The target is a dTTP/UTP pyrophosphatase from Chrysiogenaceae, or possibly one domain of it. The site includes an acidic loop around E32 and D35, strand residues such as I68, I74, I75 and L76, and a helix running through E84, Q87 and M91.

Target sequence: MSLVLASASPRRSELLRTFGIPFVIRPPHVDECLDESDPMQLVTRLGEMKARAVVLPADQWIIAADTIVTIDDIILGKPRDREENRQMLQMLSGRAHRVYGGIALLNAPLNQIFLHAVCTSVRFRKLTTAMVDNYVASADGLDKAGGYGIQGSGAVLVESIDGCYDNVVGLSRSHLYQMMAAQGFFEGKAEA

The starting design is a minibinder of 84 residues: MRRLFARARRLARRKGAFRSSRNGRAVYLAAKDEESGLDLIAWAKREGDGVRVNVRVFRDGEEIREDEATFPPDERAAIEELLR

The predicted pose of the binder on its target:
């Protein structure tokens, strides 16, 4: 049984690689425009859509994920340009926001899907103009929901978190591990 | 209509100033008022049959004011155009 990661995110592939199970990457093509007001439901539905959009030969498992950032009940996507990135950082500055991560595990031969959603609270420092300008200039946030990443240069933006750190990165290994263990993925590996 | 929210609405009508939320249910923007040197961050979203608008004002990166108002349905058409 092969394992597929349905994501183009390098952060998700690096997180998954720590499980020691070989996998291939197949980025999905989906229309992510869903009219859903509940962030938990939105991220769960998008995770499922991404898993189901990957068409591969039989006998495979598919992992997909989605990440959204919310503040003031506004769901932030990826910034379209540096100016939007700046606007997102200003919105998040000095306050707590929520990061929702959806995880889908699909048994493609059996058409059985397992879904889980994770919510993490993240508090930003009050950001100076210099902090915002430097981070936006790095372009590190352009491919990330909310316009920032907690790893690397973006670590300085975050004062604290309450919840799963990996969820903020893009894929909660703690929850994914439990989902995969329930399907027997790690059976016999602990004996090595 | 309050002066701060009227300013937010004028900024919201400038080309390229508005950004849509990922699910299309809200719009938001940030702009610098060059005359005062203050930064303004505003958002607008539907709330029941009206529109809720929030504006935050910053001086040198520090929030100094936040105002929020809900506009009645007769203001809705103008605000909903901004949400598209």
């Amino acid at each position: 049984m092969s394992l597929v990661l349905a994501s183009a995110s390098p952060r998700r592939s690096e997180l998954l690689r720590t499980f020691g199970i070989p996998f291939v990457i197949r980025p999905p093509h989906v229309d992510e425009c869903l009219d859903e007001s509940d962030p938990m439901q939105l991220v769960t539905r998008l995770g499922e859509m991404k898993a189901r959009a990957v068409v591969l030969p039989a006998d495979q498992w598919i992992i997909a994920a989605d990440t959204i950032v919310t503040i003031d009940d506004i769901i932030l996507g990826k910034p379209r340009d540096r100016e939007e990135n700046r606007q997102m950082l200003q919105m998040l500055s000095g306050r707590a926001h929520r990061v929702y991560g959806g995880i889908a595990l699909l048994n493609a031969p059996l058409n059985q899907i397992f879904l889980h959603a994770v919510c993490t609270s993240v508090r930003f420092r009050k950001l100076t103009t210099a902090m915002v300008d430097n981070y936006v200039a790095s372009a590190d946030g352009l491919d990330k929901a909310g316009g920032y990443g907690i790893q690397g240069s973006g670590a300085v933006l975050v004062e604290s978190i309450d919840g799963c750190y990996d969820n903020v990165v893009g894929l909660s290994r703690s929850h994914l591990y439990q989902m995969m263990a329930a399907q027997g993925f790690f059976e016999g590996k602990a004996e090595a | 209509m309050r002066r701060l929210f009227a300013r937010a609405r004028r900024l919201a009508r400038r080309k390229g100033a508005f950004r849509s939320s990922r699910n299309g249910r809200a719009v938001y923007l940030a702009a610098k008022d060059e005359e005062s040197g203050l930064d303004l961050i505003a958002w607008a979203k539907r709330e029941g049959d009206g529109v809720r608008v929030n504006v935050r004002v910053f001086r040198d990166g520090e929030e100094i004011r936040e105002d929020e108002a809900t506009f009645p349905p007769d203001e809705r058409a103008a605000i909903e155009e901004l949400l598209r």

All structures and binding effects here come from computation, not from measurement. Each trial makes one or more replacements in the parent, meaning the best design so far, and is judged against it.

## Trial 1: A30K+K45L

In the A30K+K45L variant, binding is predicted to be far weaker than in the parent. The binder's A30, on its first strand, lies against target Q87 and hydrogen bonds to it through its own backbone, while binder K45, on the second strand, hydrogen bonds to the backbone of target D72. The variant has no reliable pose. Lysine may be too large at 30, and leucine cannot make the side-chain bond at 45, but the two effects cannot be separated.

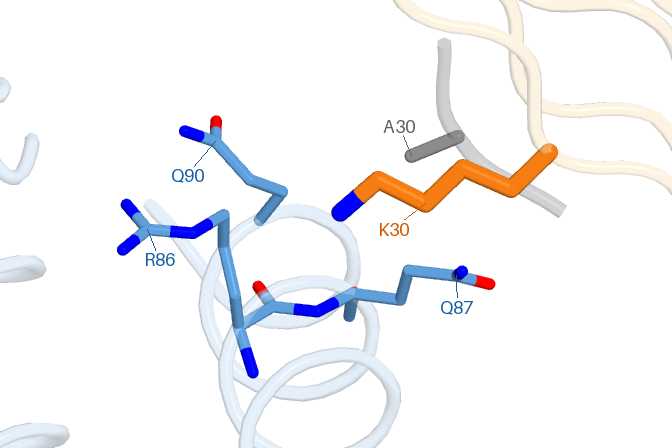
A30K overlaid on the parent's pose near target R86, Q87 and Q90, with the old side chain gray, the new one orange and target residues blue. Only one of the repeated predictions is pictured each time, with dashes for its possible hydrogen bonds; the description keeps to bonds found in a majority of the models.

## Trial 2: R19K+R22N

The binder bearing R19K+R22N is predicted to fall far short of the parent, and it finds no convincing pose. Both positions are in a binder loop. R19 forms a salt bridge with target D81. R22 pairs with target E32 and D66, hydrogen bonds to the T67 backbone and rests against I68, I75 and G77. Lysine preserves the charge at 19, so the short, neutral asparagine at 22 is the likelier cause.

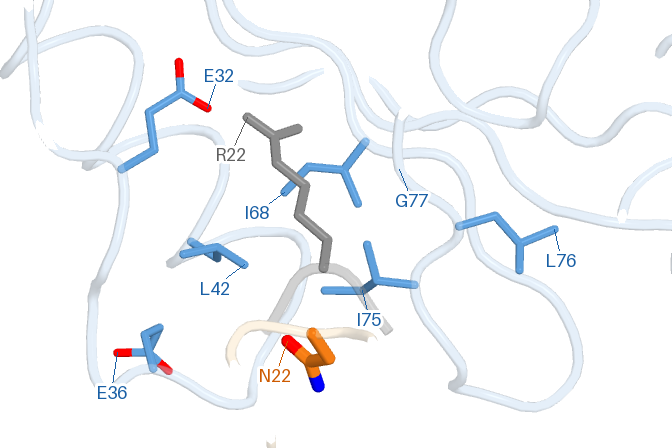
R22N among target E32, E36, L42, I68, I75, L76 and G77.

## Trial 3: K32M+G50R

With K32M+G50R, computed binding comes out stronger than for the parent. Neither original residue has a steady contact. On the binder's first strand, M32 now leans on target Q90, while R50, on the third strand, still makes no lasting contact. Nearby, binder A30 gains contact with target M91. Methionine's flexible, nonpolar chain plausibly extends the packing along the helix, although an indirect effect of R50 is possible. This variant becomes the parent.

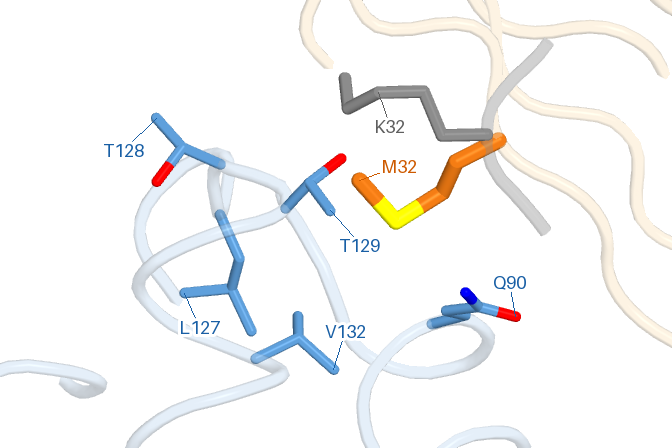
K32M near target Q90, L127, T128, T129 and V132, with the old binder overlaid on the new pose.

## Trial 4: R22N+K45Y

For R22N+K45Y, the prediction is greatly weakened binding. No dependable pose emerges. Asparagine again removes the charge that binder R22 offers to target E32 and D66, and tyrosine replaces the flexible lysine that reaches the target's D72 backbone. A second large loss involving R22N adds to the suspicion around position 22, though K45Y could be harmful too.

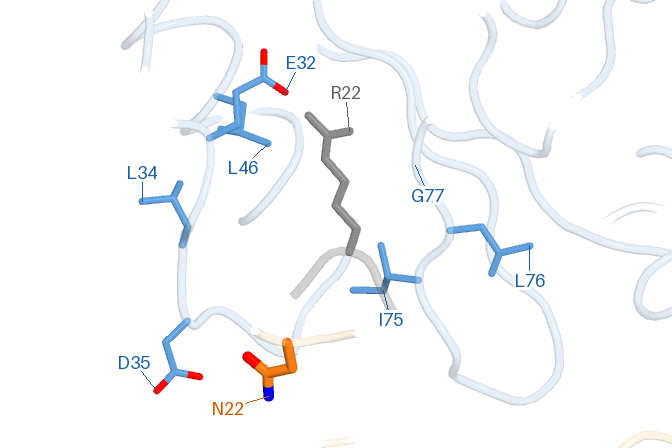
R22N overlaid on the parent's pose, near target E32, L34, D35, L46, I75, L76 and G77.

## Trial 5: E34L+G61I

In the E34L+G61I variant, the modelled bond with the target is much weaker than in the parent. Binder E34, in a loop, touches target T128 and hydrogen bonds to the side chain and backbone of T129. Leucine keeps none of this. In another binder loop, I61 reaches target Q90, S93, L127, T128 and V132, where glycine had only grazed G94 and R95. The pose shifts, and binder R19 loses its salt bridge to target D81. New packing need not pay for lost polar contacts.

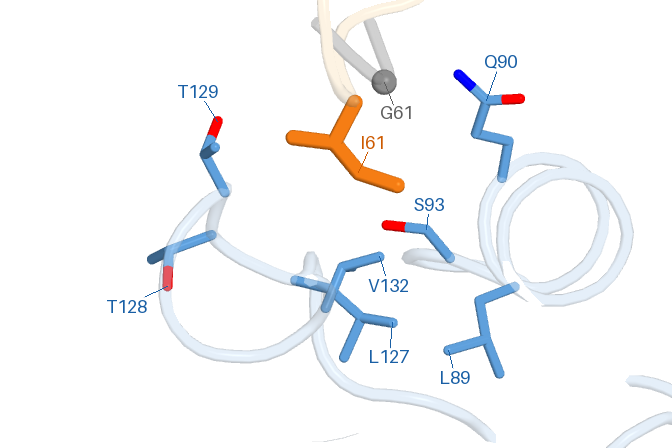
G61I near target Q90, S93, L127, T128 and V132, with the old binder overlaid on the new pose.

## Trial 6: I41T

The binder bearing I41T is expected to perform like the parent. On the binder's second strand, isoleucine and threonine both sit against target M91. Threonine is smaller and more polar, but it shares isoleucine's branched shape, which seems enough for this contact. The parent is retained.

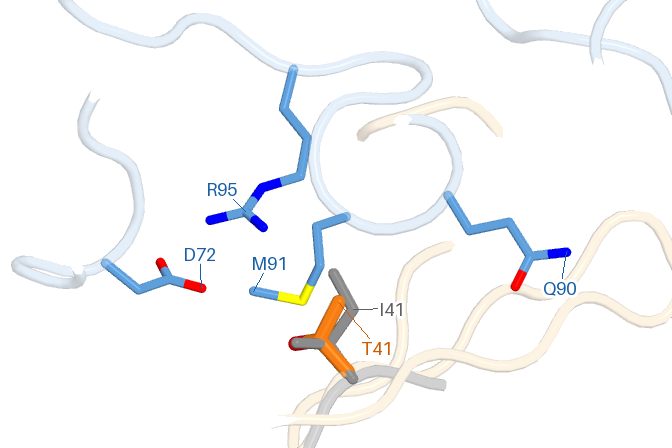
I41T beside target D72, Q90, M91 and R95.

## Trial 7: Y28W

With Y28W, predicted binding is stronger than for the parent. Y28, on the binder's first strand, covers target I74, L76 and M91 and hydrogen bonds to E84. Tryptophan gives up that bond and the I74 contact, but spreads over target L76, E84, Q87, M88 and M91 and hydrogen bonds to Q87. The larger ring probably fills the largely hydrophobic patch between strand and helix more completely. As the only replacement, it earns the credit, and it is carried forward.

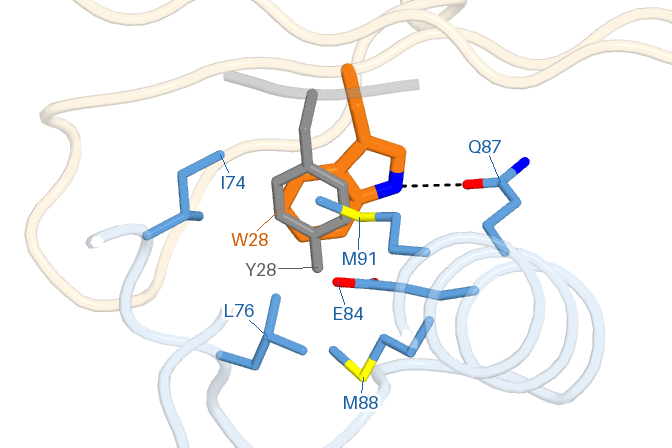
Y28W against target I74, L76, E84, Q87, M88 and M91.

## Trial 8: E63L+I64V

The computed verdict on E63L+I64V is weaker binding than the parent's. Both positions lie on the binder's fourth strand. E63 forms a salt bridge with target R95, which leucine cannot maintain, and neither residue at 64 has a steady target contact. The pose shifts, and binder W28 loses its hydrogen bond to target Q87. The missing charge pair is the most direct explanation, though valine could also alter the binder's own packing.

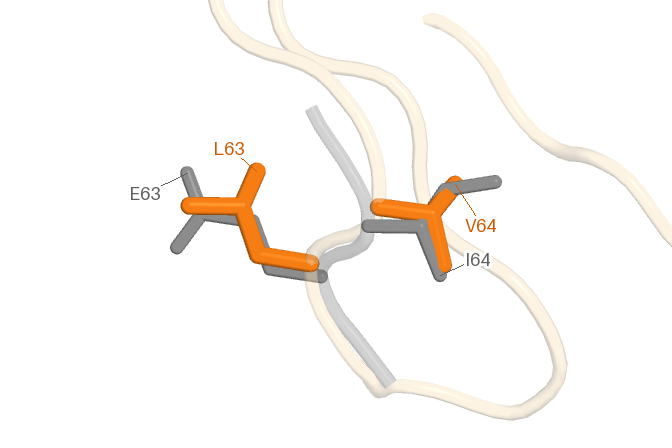
E63L+I64V with the old binder overlaid on the new pose and no target residue close enough to be drawn.

## Trial 9: R19N+F58Y

In the R19N+F58Y variant, binding is predicted to be stronger than in the parent. Binder R19 has salt bridges to target D81 and E84, whereas N19 hydrogen bonds to R80 and Q87 and stays against E84. On the third strand, binder F58 touches target Q90, whereas Y58 lies along R95 and hydrogen bonds to it. The pose shifts, and the backbone of binder F18 also bonds to target R80. Well-placed neutral groups can apparently outweigh salt bridges, but either replacement could be responsible. Both enter the parent.

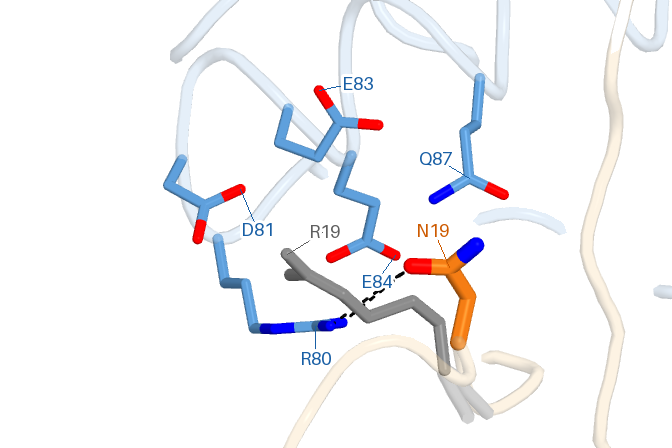
R19N among target R80, D81, E83, E84 and Q87.

## Trial 10: N23T+R25E

The binder bearing N23T+R25E underperforms the parent by a wide margin in the prediction. In the binder loop, N23 hydrogen bonds to the backbone of target E36 and touches I75, while R25 pairs with target D35 and rests on S37. Both new residues merely brush the target. Reversing the charge beside an acidic loop is a likely penalty, and threonine's loss of the backbone bond may add to it.

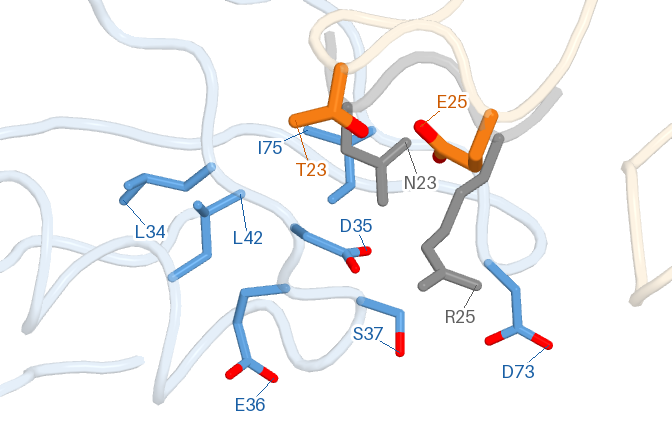
N23T+R25E near target L34, D35, E36, S37, L42, D73 and I75.

## Trial 11: R22K+Y58Q

With R22K+Y58Q, computed binding is about equal to the parent's. Binder K22 keeps the salt bridge to target E32, the packing on I68, I75 and G77, and the backbone pairing with I75. It loses the links to D66 and T67, but also arginine's closeness to the like-charged target K50. Binder Q58 still lies against target R95 and now hydrogen bonds to the S93 backbone. Unlike asparagine, lysine preserves length and charge at 22, which may be what matters. The parent stays.

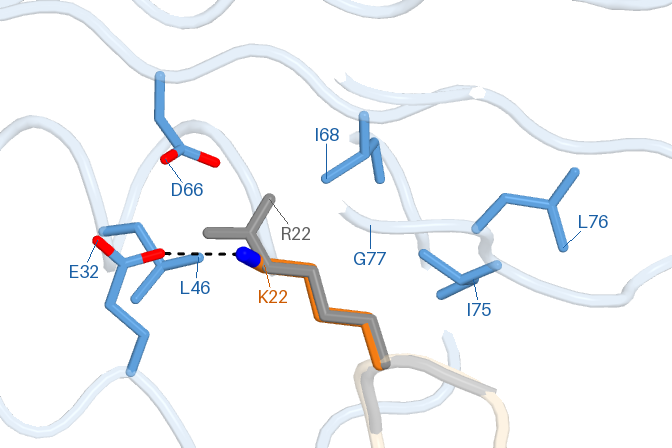
R22K among target E32, L46, D66, I68, I75, L76 and G77.

## Trial 12: E34R+K45R

For E34R+K45R, the model calls binding far weaker than the parent's, and it gives no trustworthy pose. Binder E34 accepts hydrogen bonds from target T129, a role for which arginine, a donor, is poorly suited. Binder K45 bonds to the target's D72 backbone and touches I74, and arginine keeps its charge but has a bulkier tip. The reversal at 34 looks more disruptive, although it is not tested alone.

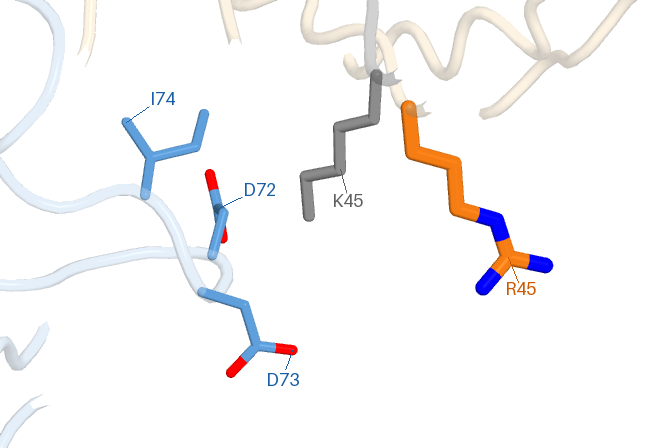
K45R overlaid on the parent's pose beside target D72, D73 and I74.

## Trial 13: A31Q+E34F

In the A31Q+E34F variant, the predicted bond is much weaker than in the parent. Position 31, on the binder's first strand, hardly reaches target Q90 as either alanine or glutamine. Binder F34 still touches target T129 but loses the hydrogen bonds and the T128 contact. Leucine, arginine and phenylalanine at 34 all accompany large losses, which suggests a need for a hydrogen-bond acceptor, though each comes with another replacement.

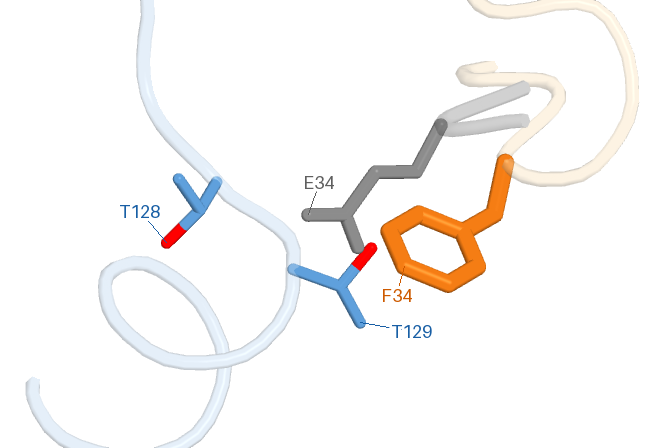
E34F beside target T128 and T129.

## Trial 14: R14K+A26Y

The binder bearing R14K+A26Y is expected to do far worse than the parent. Both are loop positions. Binder R14 only skims target E83, and lysine has no steady contact. Binder A26 sits on target I74, and tyrosine adds packing on I75 and a hydrogen bond to its backbone. However, binder R22 loses its backbone pairing with target I75 and its contact with G77, and binder N23 loses its bond to target E36. The large ring probably pushes the loop out of place.

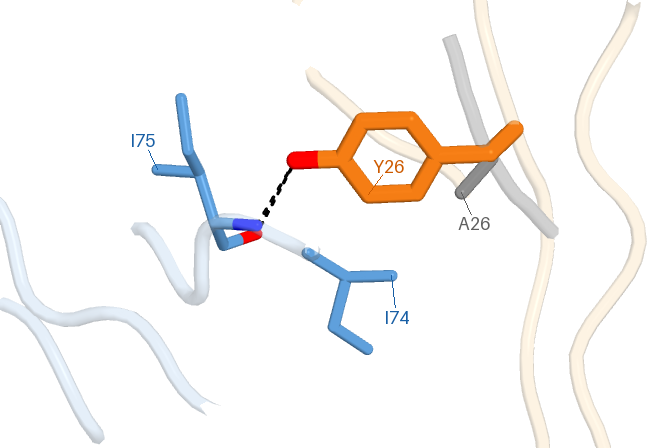
A26Y against target I74 and I75.

## Trial 15: S21N+I41M

With S21N+I41M, modelled binding comes out much weaker than for the parent. Loop residue S21 of the binder scarcely meets the target, whereas N21 touches target I75 and bonds to its backbone. Binder M41 keeps target M91 and also reaches D72. Meanwhile, binder N23, R25 and A30 lose their packing on target I75, S37 and Q90, respectively. Larger side chains may be unsettling their neighbors, but the contacts do not clearly explain so large a loss.

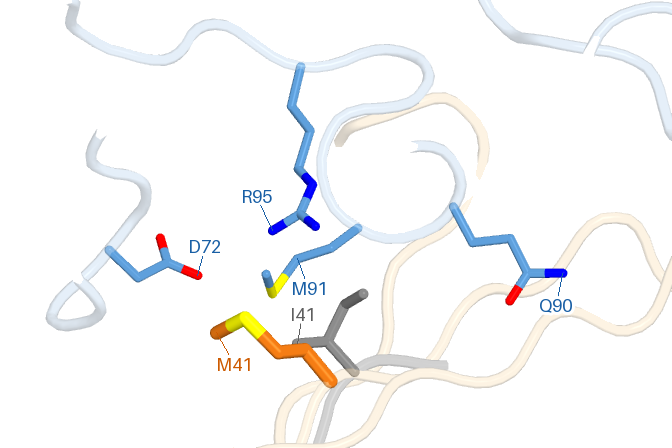
I41M beside target D72, Q90, M91 and R95.

## Trial 16: W28A

The prediction for W28A is a sharp weakening relative to the parent. Binder W28 covers target I74, L76, Q87, M88 and M91, while alanine only grazes I74 and M91. Binder F18 picks up contacts with target L76, E84 and Q87, but both it and N19 lose their bonds to target R80. This single replacement complements Y28W: among the residues tried at 28, predicted binding rises with side-chain size, consistent with a patch that needs filling.

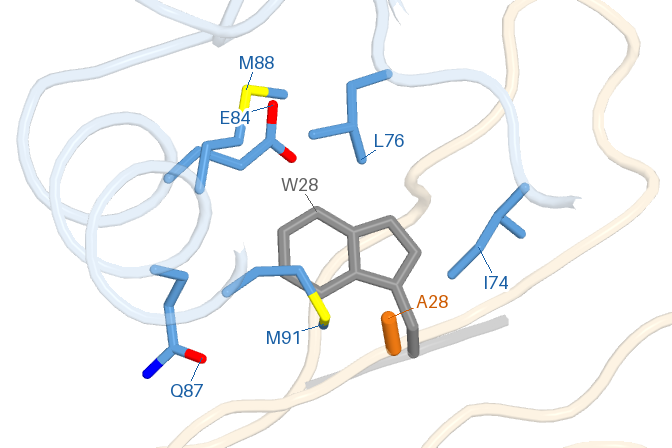
W28A facing target I74, L76, E84, Q87, M88 and M91.

## Trial 17: N19G+D39W

In the N19G+D39W variant, computed binding is far weaker than in the parent. Glycine removes the hydrogen bonds from binder N19 to target R80 and Q87 and may loosen the loop. On the second strand, binder D39 forms a salt bridge with target K126, which tryptophan trades for contact with S93. Binder M32 also leaves target Q90. Each replacement removes a polar link, so either could account for the result.

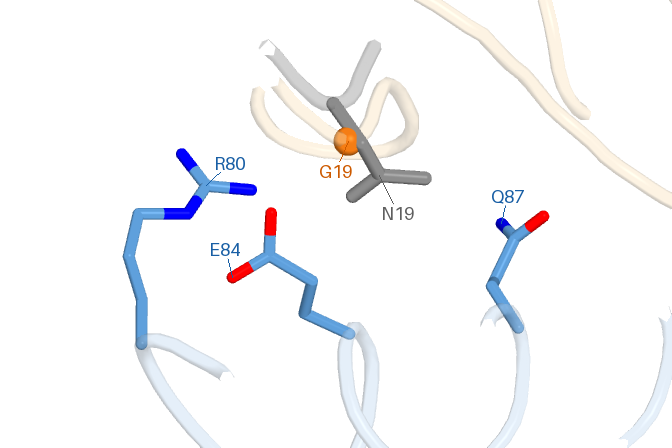
N19G near target R80, E84 and Q87.

## Trial 18: A17N+A30P

The binder bearing A17N+A30P is predicted to trail the parent badly, and no reliable pose is found. Binder A17, in a loop, has only marginal contact with target Q87. Binder A30 fits against target Q87, Q90 and M91 and bonds to Q87 through its backbone. Proline has no backbone NH and tends to distort strands, making it the stronger suspect, though A17N may contribute.

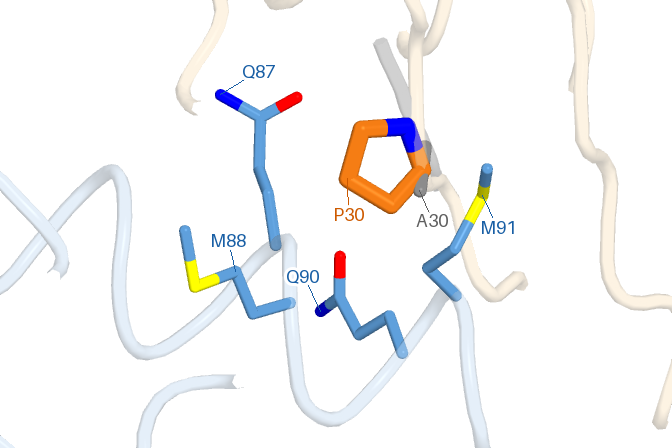
A30P overlaid on the parent's pose near target Q87, M88, Q90 and M91.

## What the predictions favor

The best design is the one from trial 9, carrying R19N+Y28W+K32M+G50R+F58Y. It is predicted to bind far better than the starting design, with a confidently modelled interface.

Final sequence: MRRLFARARRLARRKGAFNSSRNGRAVWLAAMDEESGLDLIAWAKREGDRVRVNVRVYRDGEEIREDEATFPPDERAAIEELLR

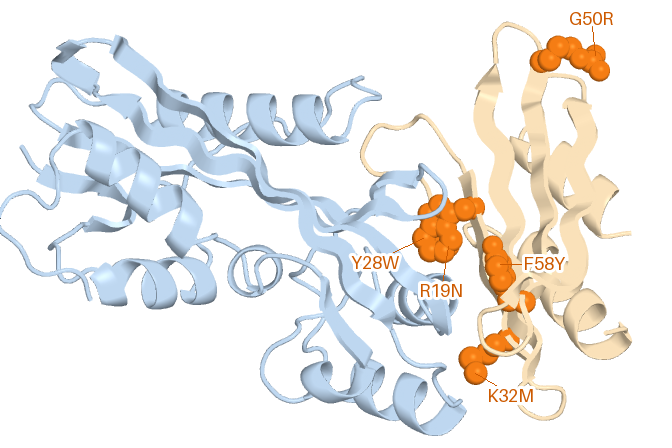
The whole final complex, with the target pale blue, the binder pale orange and the side chains that differ from the start as orange spheres.

The predictions most clearly favor a large aromatic residue at binder position 28, with tryptophan covering target I74, L76, M88 and M91. Around it, they favor compact side chains: alanine at 26 and 30, and isoleucine or threonine at 41. Methionine at 32 appears to extend this packing to target Q90.

The other preferences rest on paired replacements and are less certain. The target's acidic loop appears to want a long, positive residue at binder 22 facing E32, arginine at 25 facing D35, and asparagine at 23 for the E36 backbone. Elsewhere, the favored binder has asparagine at 19 for target R80 and Q87, glutamate at 34 for T129, aspartate at 39 for K126, lysine at 45 for the D72 backbone, and tyrosine or glutamine at 58 beside R95.

The predictions argue against shrinking position 28, removing or reversing the loop's positive charges at 22 and 25, placing bulk at 26 or 30, putting proline in the first strand, and trading polar links at 34, 39 or 63 for hydrophobic side chains. A new contact seems worthwhile only when the surrounding interface can still fit.